Side-chain edits in a helical minibinder against a DUF4939 domain

The target was a DUF4939 domain-containing protein from placental mammals (Eutheria), possibly a single domain of it, with this sequence: HPGTGAASSTKHFQLNHWQNPIPFPELFDGDMDKLPEFILQTGSYVYVDEKTFRTDKLKVLFLITRLKGRALQWAMPYIKTDSSLLYDYSCFLNEMKEEFGLGGG

The starting binder, a minibinder of 90 residues, had this sequence: MSEEEEEEDARLEAEIAFLEPDVAHIKEIVERRLAAYLEEKEEGEGESDDEMEKRMRKILSYKMLAGILEEMLEAKRAKRRRRRRRRRRR

Predicted starting complex, target first:
């Protein structure tokens, strides 16, 4: 038998091993005590993965996929109206802080 | 047709053009990650059922993102079709 020259490489592993080191964000239901960690986790998660989240709109919509309960219901009108806030990540975060956080007045 | 209506049509076309690549981009990521998930599941790489479940939840979240983008794109395309029909009837 001629020798098999098959080099077992990690090419398959490298191509499919795009792992974000930031833990996948847990769902947020509007609990004020959880808001800071939710913002930190979602923000860190999208920041590290620039290939996926290449626009503010993708970052905002991803954040909305992480909502449930009254937080999701609060966000739905922005999607239904294609609000300009969907295109501005930092402004959307400010609105969320006003609604669910200590900035609410 | 007024200048305001022409500007609205141009804006609608630009919005559609900007959404189409994002839809394709996220759908491609979902397909690639699902294929990798299924391949790893068949190989039995020693990951726990708990870890594989977490991976599937991530994939489903990206599918949700793609779904939202698709609905937004279709809503704009439907608006374009309605505006074109209204002008032809006039």
């Amino acid at each position: 038998h001629p020798g098999t020259g098959a080099a077992s490489s990690t090419k398959h592993f490298q191509l499919n091993h795009w792992q974000n080191p930031i833990p996948f964000p847990e769902l947020f239901d509007g609990d004020m005590d959880k808001l800071p960690e939710f913002i930190l986790q979602t923000g860190s998660y999208v920041y590290v993965d620039e290939k996926t989240f290449r626009t503010d709109k993708l970052k905002v919509l991803f954040l909305i996929t992480r909502l449930k309960g009254r937080a999701l219901q609060w966000a739905m009108p922005y999607i239904k109206t294609d609000s300009s806030l969907l295109y501005d990540y930092s402004c959307f975060l400010n609105e969320m802080k006003e609604e669910f956080g200590l900035g609410g007045g | 047709m007024s200048e305001e209506e022409e500007e609205e049509d141009a804006r609608l076309e630009a919005e559609i053009a900007f959404l189409e690549p994002d839809v394709a981009h996220i759908k491609e990521i979902v397909e690639r990650r699902l294929a990798a998930y299924l391949e790893e599941k068949e190989e039995g790489e020693g990951e726990s059922d708990d870890e594989m479940e977490k991976r599937m939840r991530k994939i489903l979240s990206y599918k949700m993102l793609a779904g939202i983008l698709e609905e937004m794109l279709e809503a704009k395309r439907a608006k374009r079709r309605r505006r074109r029909r209204r002008r032809r009837r006039r």

The site on the target combined a hydrophobic helical surface, including Leu58, Leu61 and Ile79, with the aromatic residues Phe24, Tyr45 and Phe53. Around these lay polar and charged groups, among them Asp49, Thr52, Arg54, Lys57, Thr65, Arg66 and Asp82. The binder met this surface with two helices joined by a loop. Nothing was measured in a laboratory: the structures were predicted, and every effect was judged from the model's assessment of the interface. Each step was made on the parent sequence, meaning the best design up to that point, and was compared with it.

The first step, E39F, left predicted binding unchanged. Glu39, in the binder's first helix, had no steady contact with the target, whereas the phenylalanine rested against the target's Leu15. An aromatic ring is a reasonable partner for leucine, but this contact lay outside the main site and apparently added little. The edit was not kept.

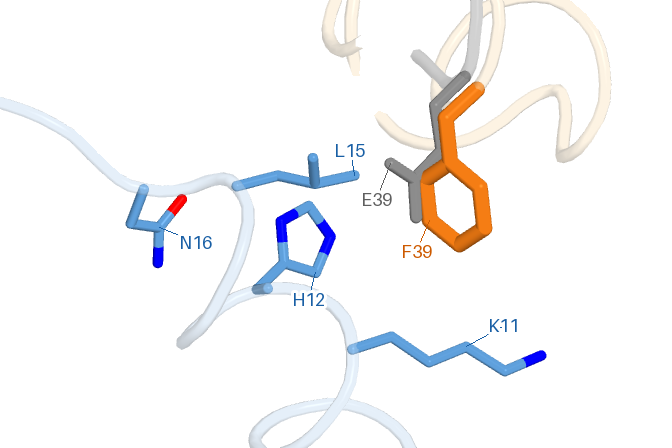
E39F is shown with target residues Lys11, His12, Leu15 and Asn16, with the old side chain in gray, the new one in orange and the target's residues in blue. Each close-up shows one of several predicted models, with close polar atoms joined by dashes; the text counts only contacts that most of the models share.

I29V was predicted to be tolerated, with no gain. Ile29 of the first helix lay against the target's Thr52, and valine, one carbon smaller, no longer made a steady contact. That contact therefore seemed dispensable, at least when another branched, nonpolar residue filled the position. The parent sequence retained isoleucine.

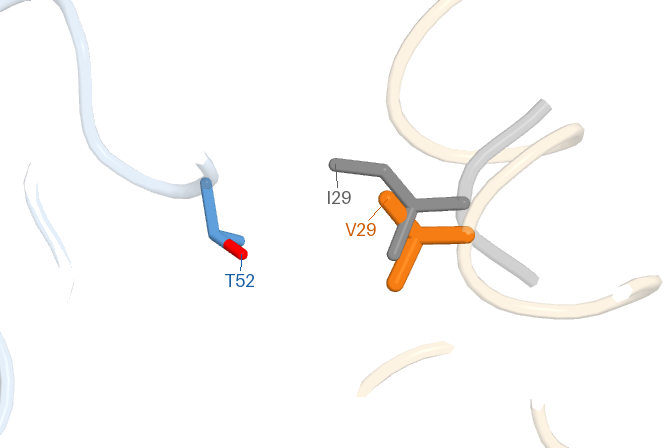
I29V is shown beside the target's Thr52.

With E39Y, the binder was about as likely to bind as before, by the model. Like phenylalanine, tyrosine reached the target's Leu15 from a position where glutamate had no regular partner. Adding a hydroxyl group to the ring made no evident difference, and Glu39 stayed.

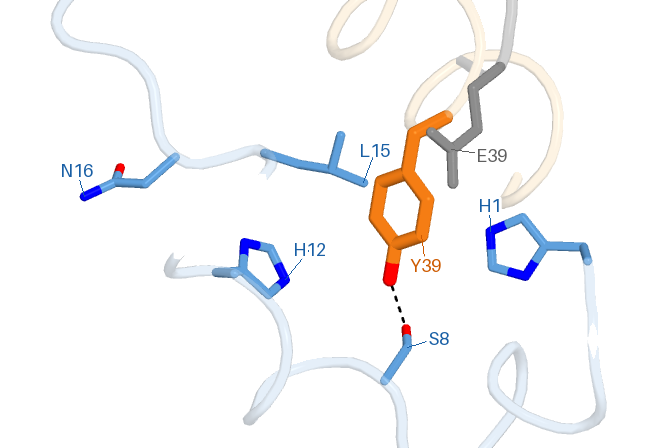
E39Y is shown with target residues His1, Ser8, His12, Leu15 and Asn16.

The next edit, E71Y, was predicted to strengthen binding. Glu71, in the binder's second helix, had made no steady contact, but the tyrosine settled against the target's Ile79, which the binder's Ile68 also touched. A broad ring can cover an exposed aliphatic side chain much better than a carboxylate can, so the gain plausibly came from extending the hydrophobic core of the interface. The neighboring Met72 of the binder lost its contact with the target's Asp82, a loss that did not cancel the benefit. The E71Y design became the parent sequence.

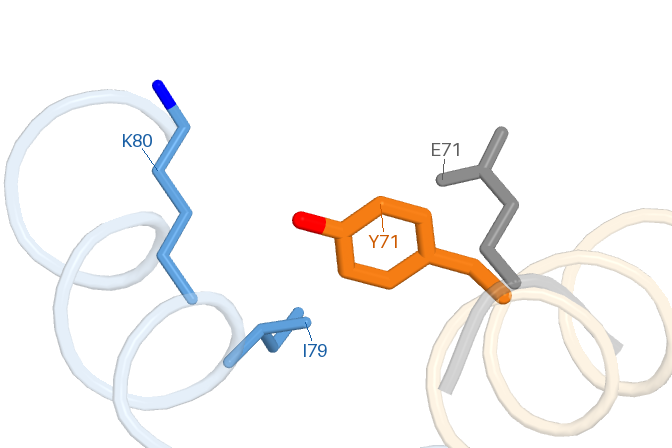
E71Y is shown with target residues Ile79 and Lys80.

L65F was predicted to be severely damaging. Leu65 sat in the second helix, at the center of the interface, against the target's Leu61. With phenylalanine there, the model could not place the binder with confidence, so no new contacts could be read. Both residues are hydrophobic, which suggested a problem of shape: a larger, flat, rigid ring may not have fitted the space occupied by a branched chain. Leucine was retained.

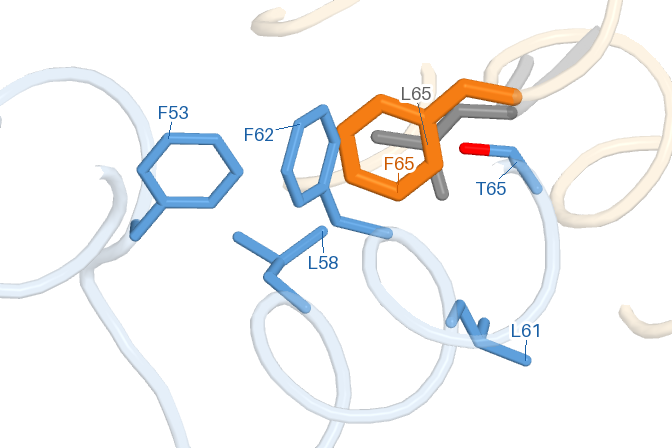
L65F is shown with target residues Phe53, Leu58, Leu61, Phe62 and Thr65.

Predicted binding was also greatly reduced by Y62R. Tyr62, in the second helix, had done two jobs, forming a hydrogen bond to the target's Tyr45 and packing against Phe53. The arginine variant gave no reliable arrangement of the complex. Arginine can donate hydrogen bonds, but it is flexible and charged, and it probably could not replace a ring that supplied both a nonpolar face and a precisely placed hydroxyl group. The edit was discarded.

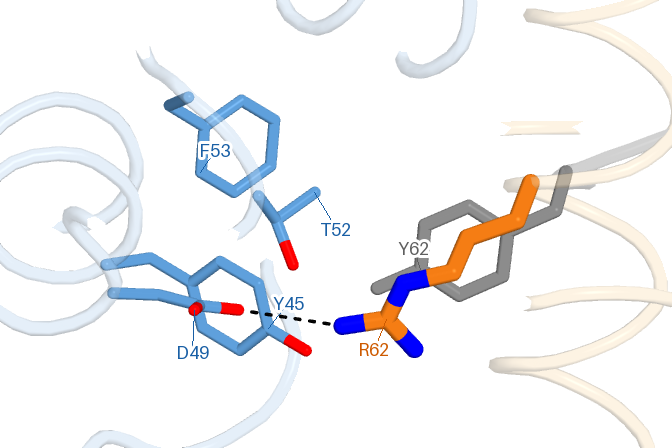
Y62R is shown with target residues Tyr45, Asp49, Thr52 and Phe53.

K76R made the binder far less likely to bind, by the model. Lys76, farther along the second helix, formed a salt bridge with the target's Asp82, and after the edit the binder's position on the target became uncertain. Arginine keeps the positive charge and commonly pairs with aspartate, so the known contacts did not explain so large an effect. Its bulkier end group may have been hard to accommodate, but that was conjecture. Lys76 remained in the parent sequence.

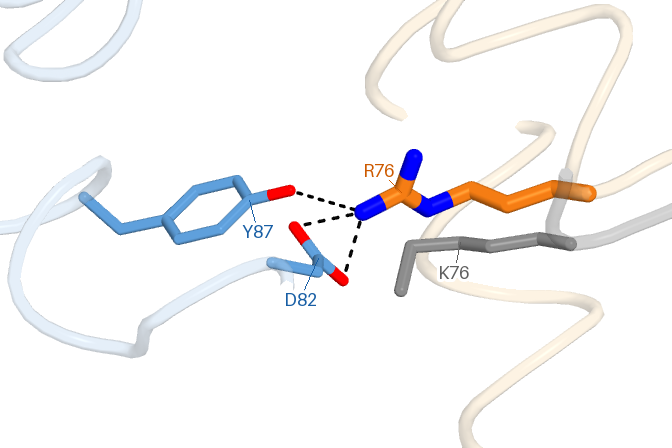
K76R is shown with target residues Asp82 and Tyr87.

E43A was predicted to be harmless but brought no improvement. Position 43 lay at the end of the binder's first helix, and neither glutamate nor alanine held a steady contact with the target there. Removing the charge thus broke no evident interaction, and the parent sequence was left as it was.

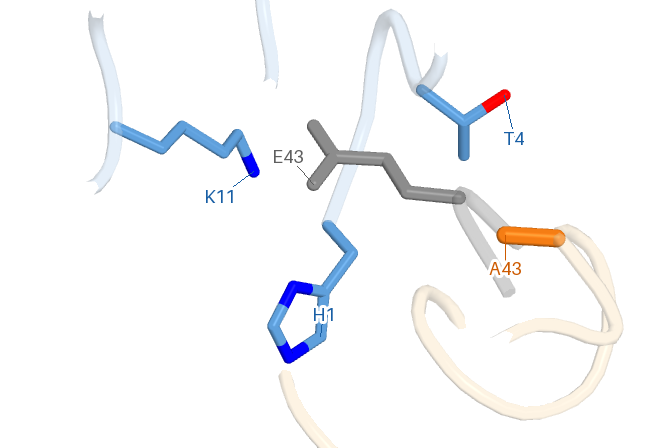
E43A is shown with target residues His1, Thr4 and Lys11.

After E47A, predicted binding was essentially the same. Glu47 belonged to the loop between the binder's helices and had no consistent partner on the target, nor did the alanine. This side chain appeared to contribute little to recognition, and the edit was not adopted.

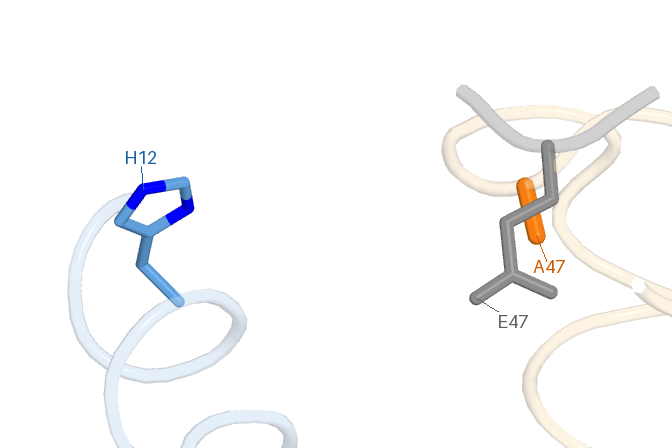
E47A is shown near the target's His12.

E47Q, at the same loop position, was likewise predicted to be neutral. Glutamine preserves the size and polarity of glutamate without its charge, and it too made no lasting contact. Taken with the alanine result, this suggested that neither charge nor length mattered much here. Glu47 was kept.

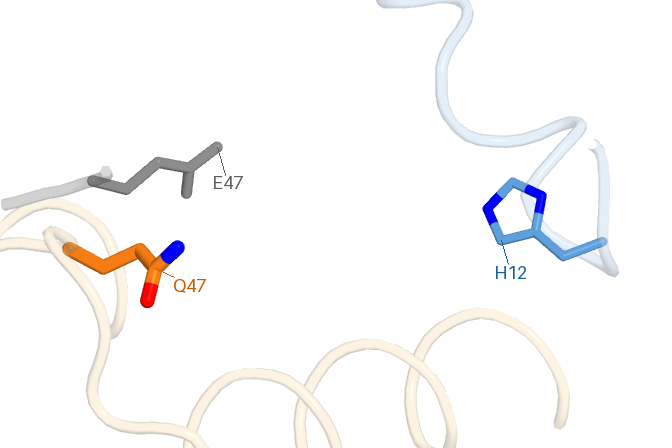
E47Q is shown near the target's His12.

M64R was predicted to be advantageous. Met64 of the second helix lay against the target's Thr65, and the arginine packed against the same residue, so the contacts alone did not account for the gain. One possibility was that a partly exposed position suited arginine, whose aliphatic stem can cover a threonine while its charged tip stays in water. No new salt bridge or hydrogen bond was seen. The edit was carried forward, giving the parent sequence M64R/E71Y.

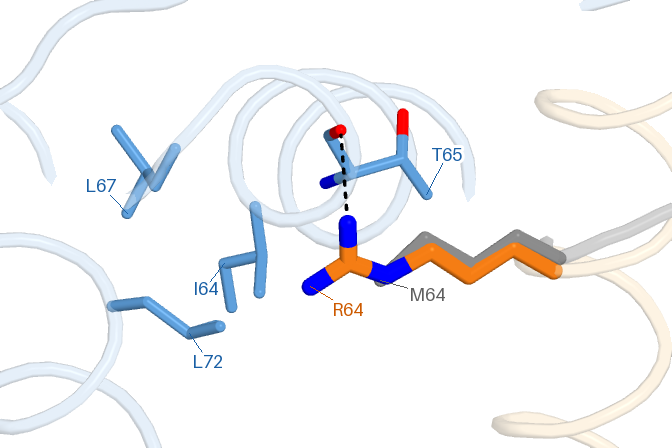
M64R is shown with target residues Ile64, Thr65, Leu67 and Leu72.

E39F, tried on this new parent sequence, had no appreciable effect on predicted binding. This time the phenylalanine, like the glutamate it replaced, found no steady partner. The earlier contact with the target's Leu15 was evidently not a dependable feature, and the edit was again set aside.

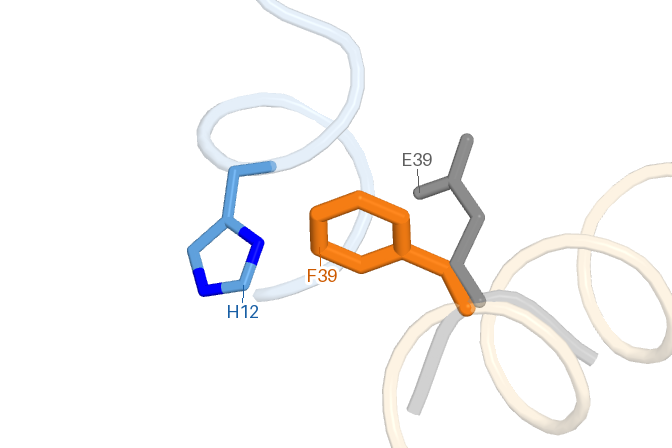
E39F, made on the M64R/E71Y binder, is shown near the target's His12.

With L19F, predicted binding was improved. Leu19, in the first helix, had packed against the target's Lys57. Phenylalanine kept that contact and also reached Tyr87. Other contacts appeared with it: the binder's Phe18 and Pro21 formed backbone hydrogen bonds with the target's Lys57 and Arg54, respectively, and the binder's Leu65 now touched the target's Phe62. A ring can lie along the hydrocarbon stem of a lysine while meeting another aromatic residue, and here it may have seated the whole binder more closely. The parent sequence became L19F/M64R/E71Y.

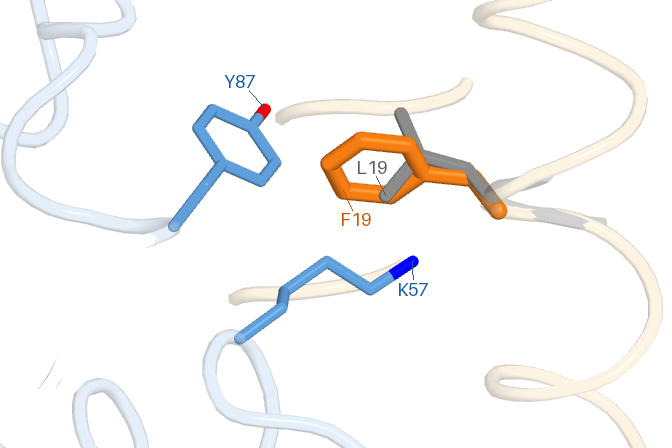
L19F is shown with target residues Lys57 and Tyr87.

I26N was predicted to weaken binding. Ile26 of the first helix packed against the target's Leu58, which the asparagine only grazed. Three other contacts were lost as well: the backbone hydrogen bond from the binder's Pro21 to the target's Arg54, the packing of the binder's Asp22 against Lys57, and the hydrogen bond from the binder's His25 to the backbone of Lys51. A polar amide is a poor partner for leucine, and losing this hydrophobic support probably loosened the nearby polar contacts. Isoleucine was retained.

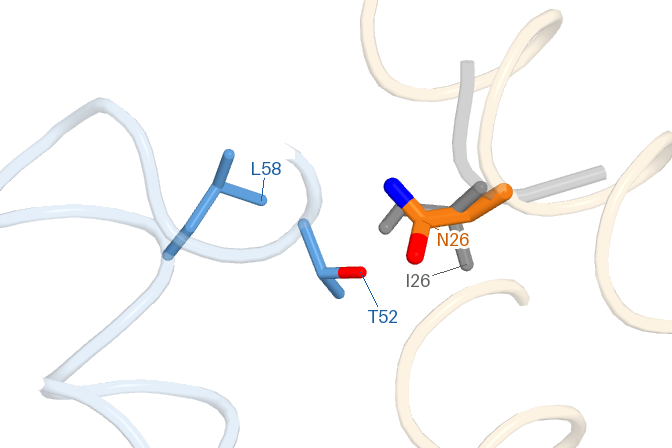
I26N is shown with target residues Thr52 and Leu58.

E39F was then made on the triply edited parent sequence, and predicted binding was unchanged. Where glutamate had no steady contact, the ring now lay against the target's Phe13. It had thus met Leu15, nothing or Phe13 in different backgrounds, always without benefit, which suggested that this end of the target offered it no defined pocket. The edit was not kept.

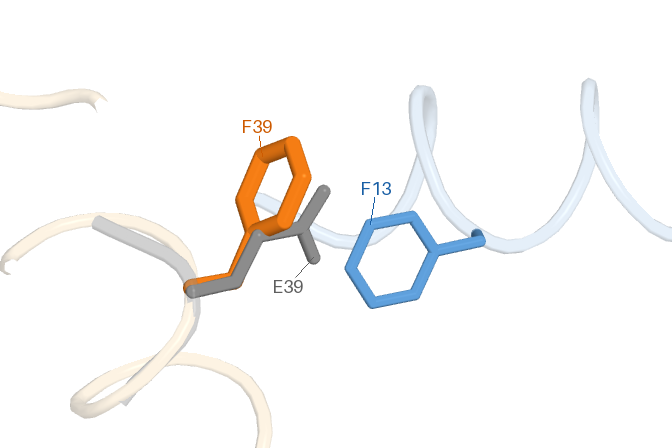
E39F, made on the L19F/M64R/E71Y binder, is shown with the target's Phe13.

K79E was predicted to be tolerated, with no advantage over the parent sequence. The binder's Lys79 lay in the second helix just beyond the contact surface, and neither it nor the glutamate engaged the target. Even a reversal of charge seemed unimportant there, only one turn past the sensitive Lys76. Lysine stayed.

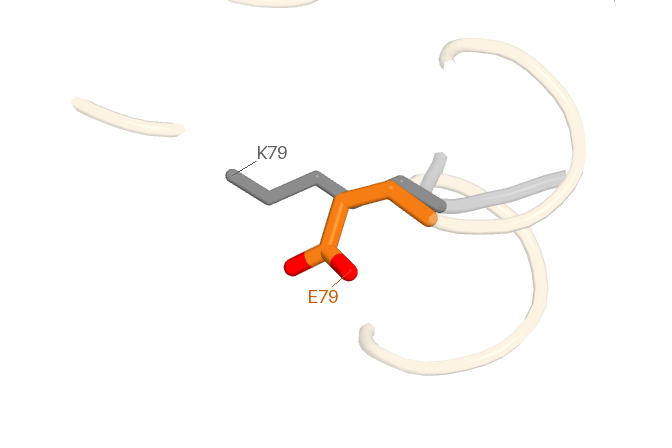
K79E is shown, with no target residue close enough to be drawn.

D9N neither raised nor lowered the likelihood of binding, by the model. Asp9 sat in the acidic opening stretch of the first helix, away from the target, and asparagine made no contact either. Removing one distant negative charge apparently mattered little, and the edit was dropped.

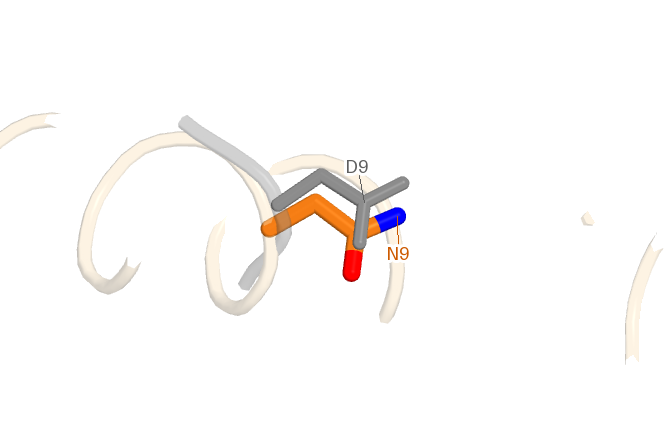
D9N is shown, with no target residue near enough to appear.

L38A was predicted to be harmless, though no more than that. Leu38, late in the first helix, had no steady contact with the target, and neither did alanine. Unlike Ile26, this hydrophobic side chain could apparently be given up without cost to the modelled interface. The parent sequence did not change.

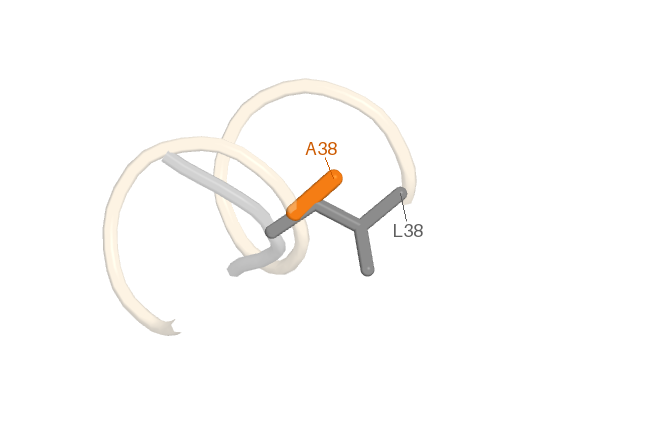
L38A is shown, with no target residue within drawing range.

The best design overall was L19F/M64R/E71Y. It had a confidently modelled interface and was predicted to bind far better than the starting binder. Its sequence was: MSEEEEEEDARLEAEIAFFEPDVAHIKEIVERRLAAYLEEKEEGEGESDDEMEKRMRKILSYKRLAGILEYMLEAKRAKRRRRRRRRRRR

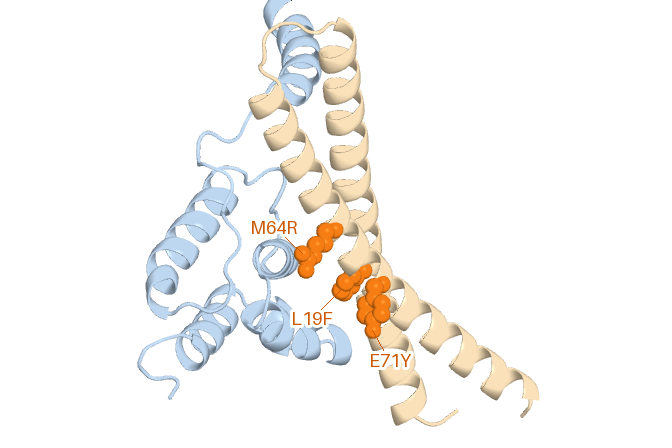
The whole final complex is shown with the target in pale blue, the binder in pale orange and the side chains changed by L19F/M64R/E71Y as orange spheres.

For this target, the predictions favored a closely fitted aliphatic core, with the binder's Ile26, Leu65, Ile68, Leu69 and Met72 covering the target's Leu58, Leu61, Phe62 and Ile79. They favored aromatic rings around that core: the binder's Phe19 against Lys57 and Tyr87, its Tyr71 against Ile79, and its Tyr62 against Phe53 with a hydrogen bond to Tyr45. Beside the target's Thr65 they preferred arginine to methionine at binder position 64, and opposite Asp82 they strongly preferred lysine to arginine at position 76. The binder's Asp22 formed salt bridges with the target's Arg54 and Lys57, its His25 bonded to the backbone of Lys51 and Thr52, and its Ser61 bonded to Arg66, although these positions, like 68, 69 and 72, were never varied.

The changes to avoid, by the model, were a polar residue such as asparagine at binder position 26, a bulky ring at 65, and arginine at 62 or 76. Valine served about as well as isoleucine at 29, and the edits tried at 9, 38, 39, 43, 47 and 79 made little difference. Added aromatic surface was predicted to help where it adjoined the existing interface and had room to fit.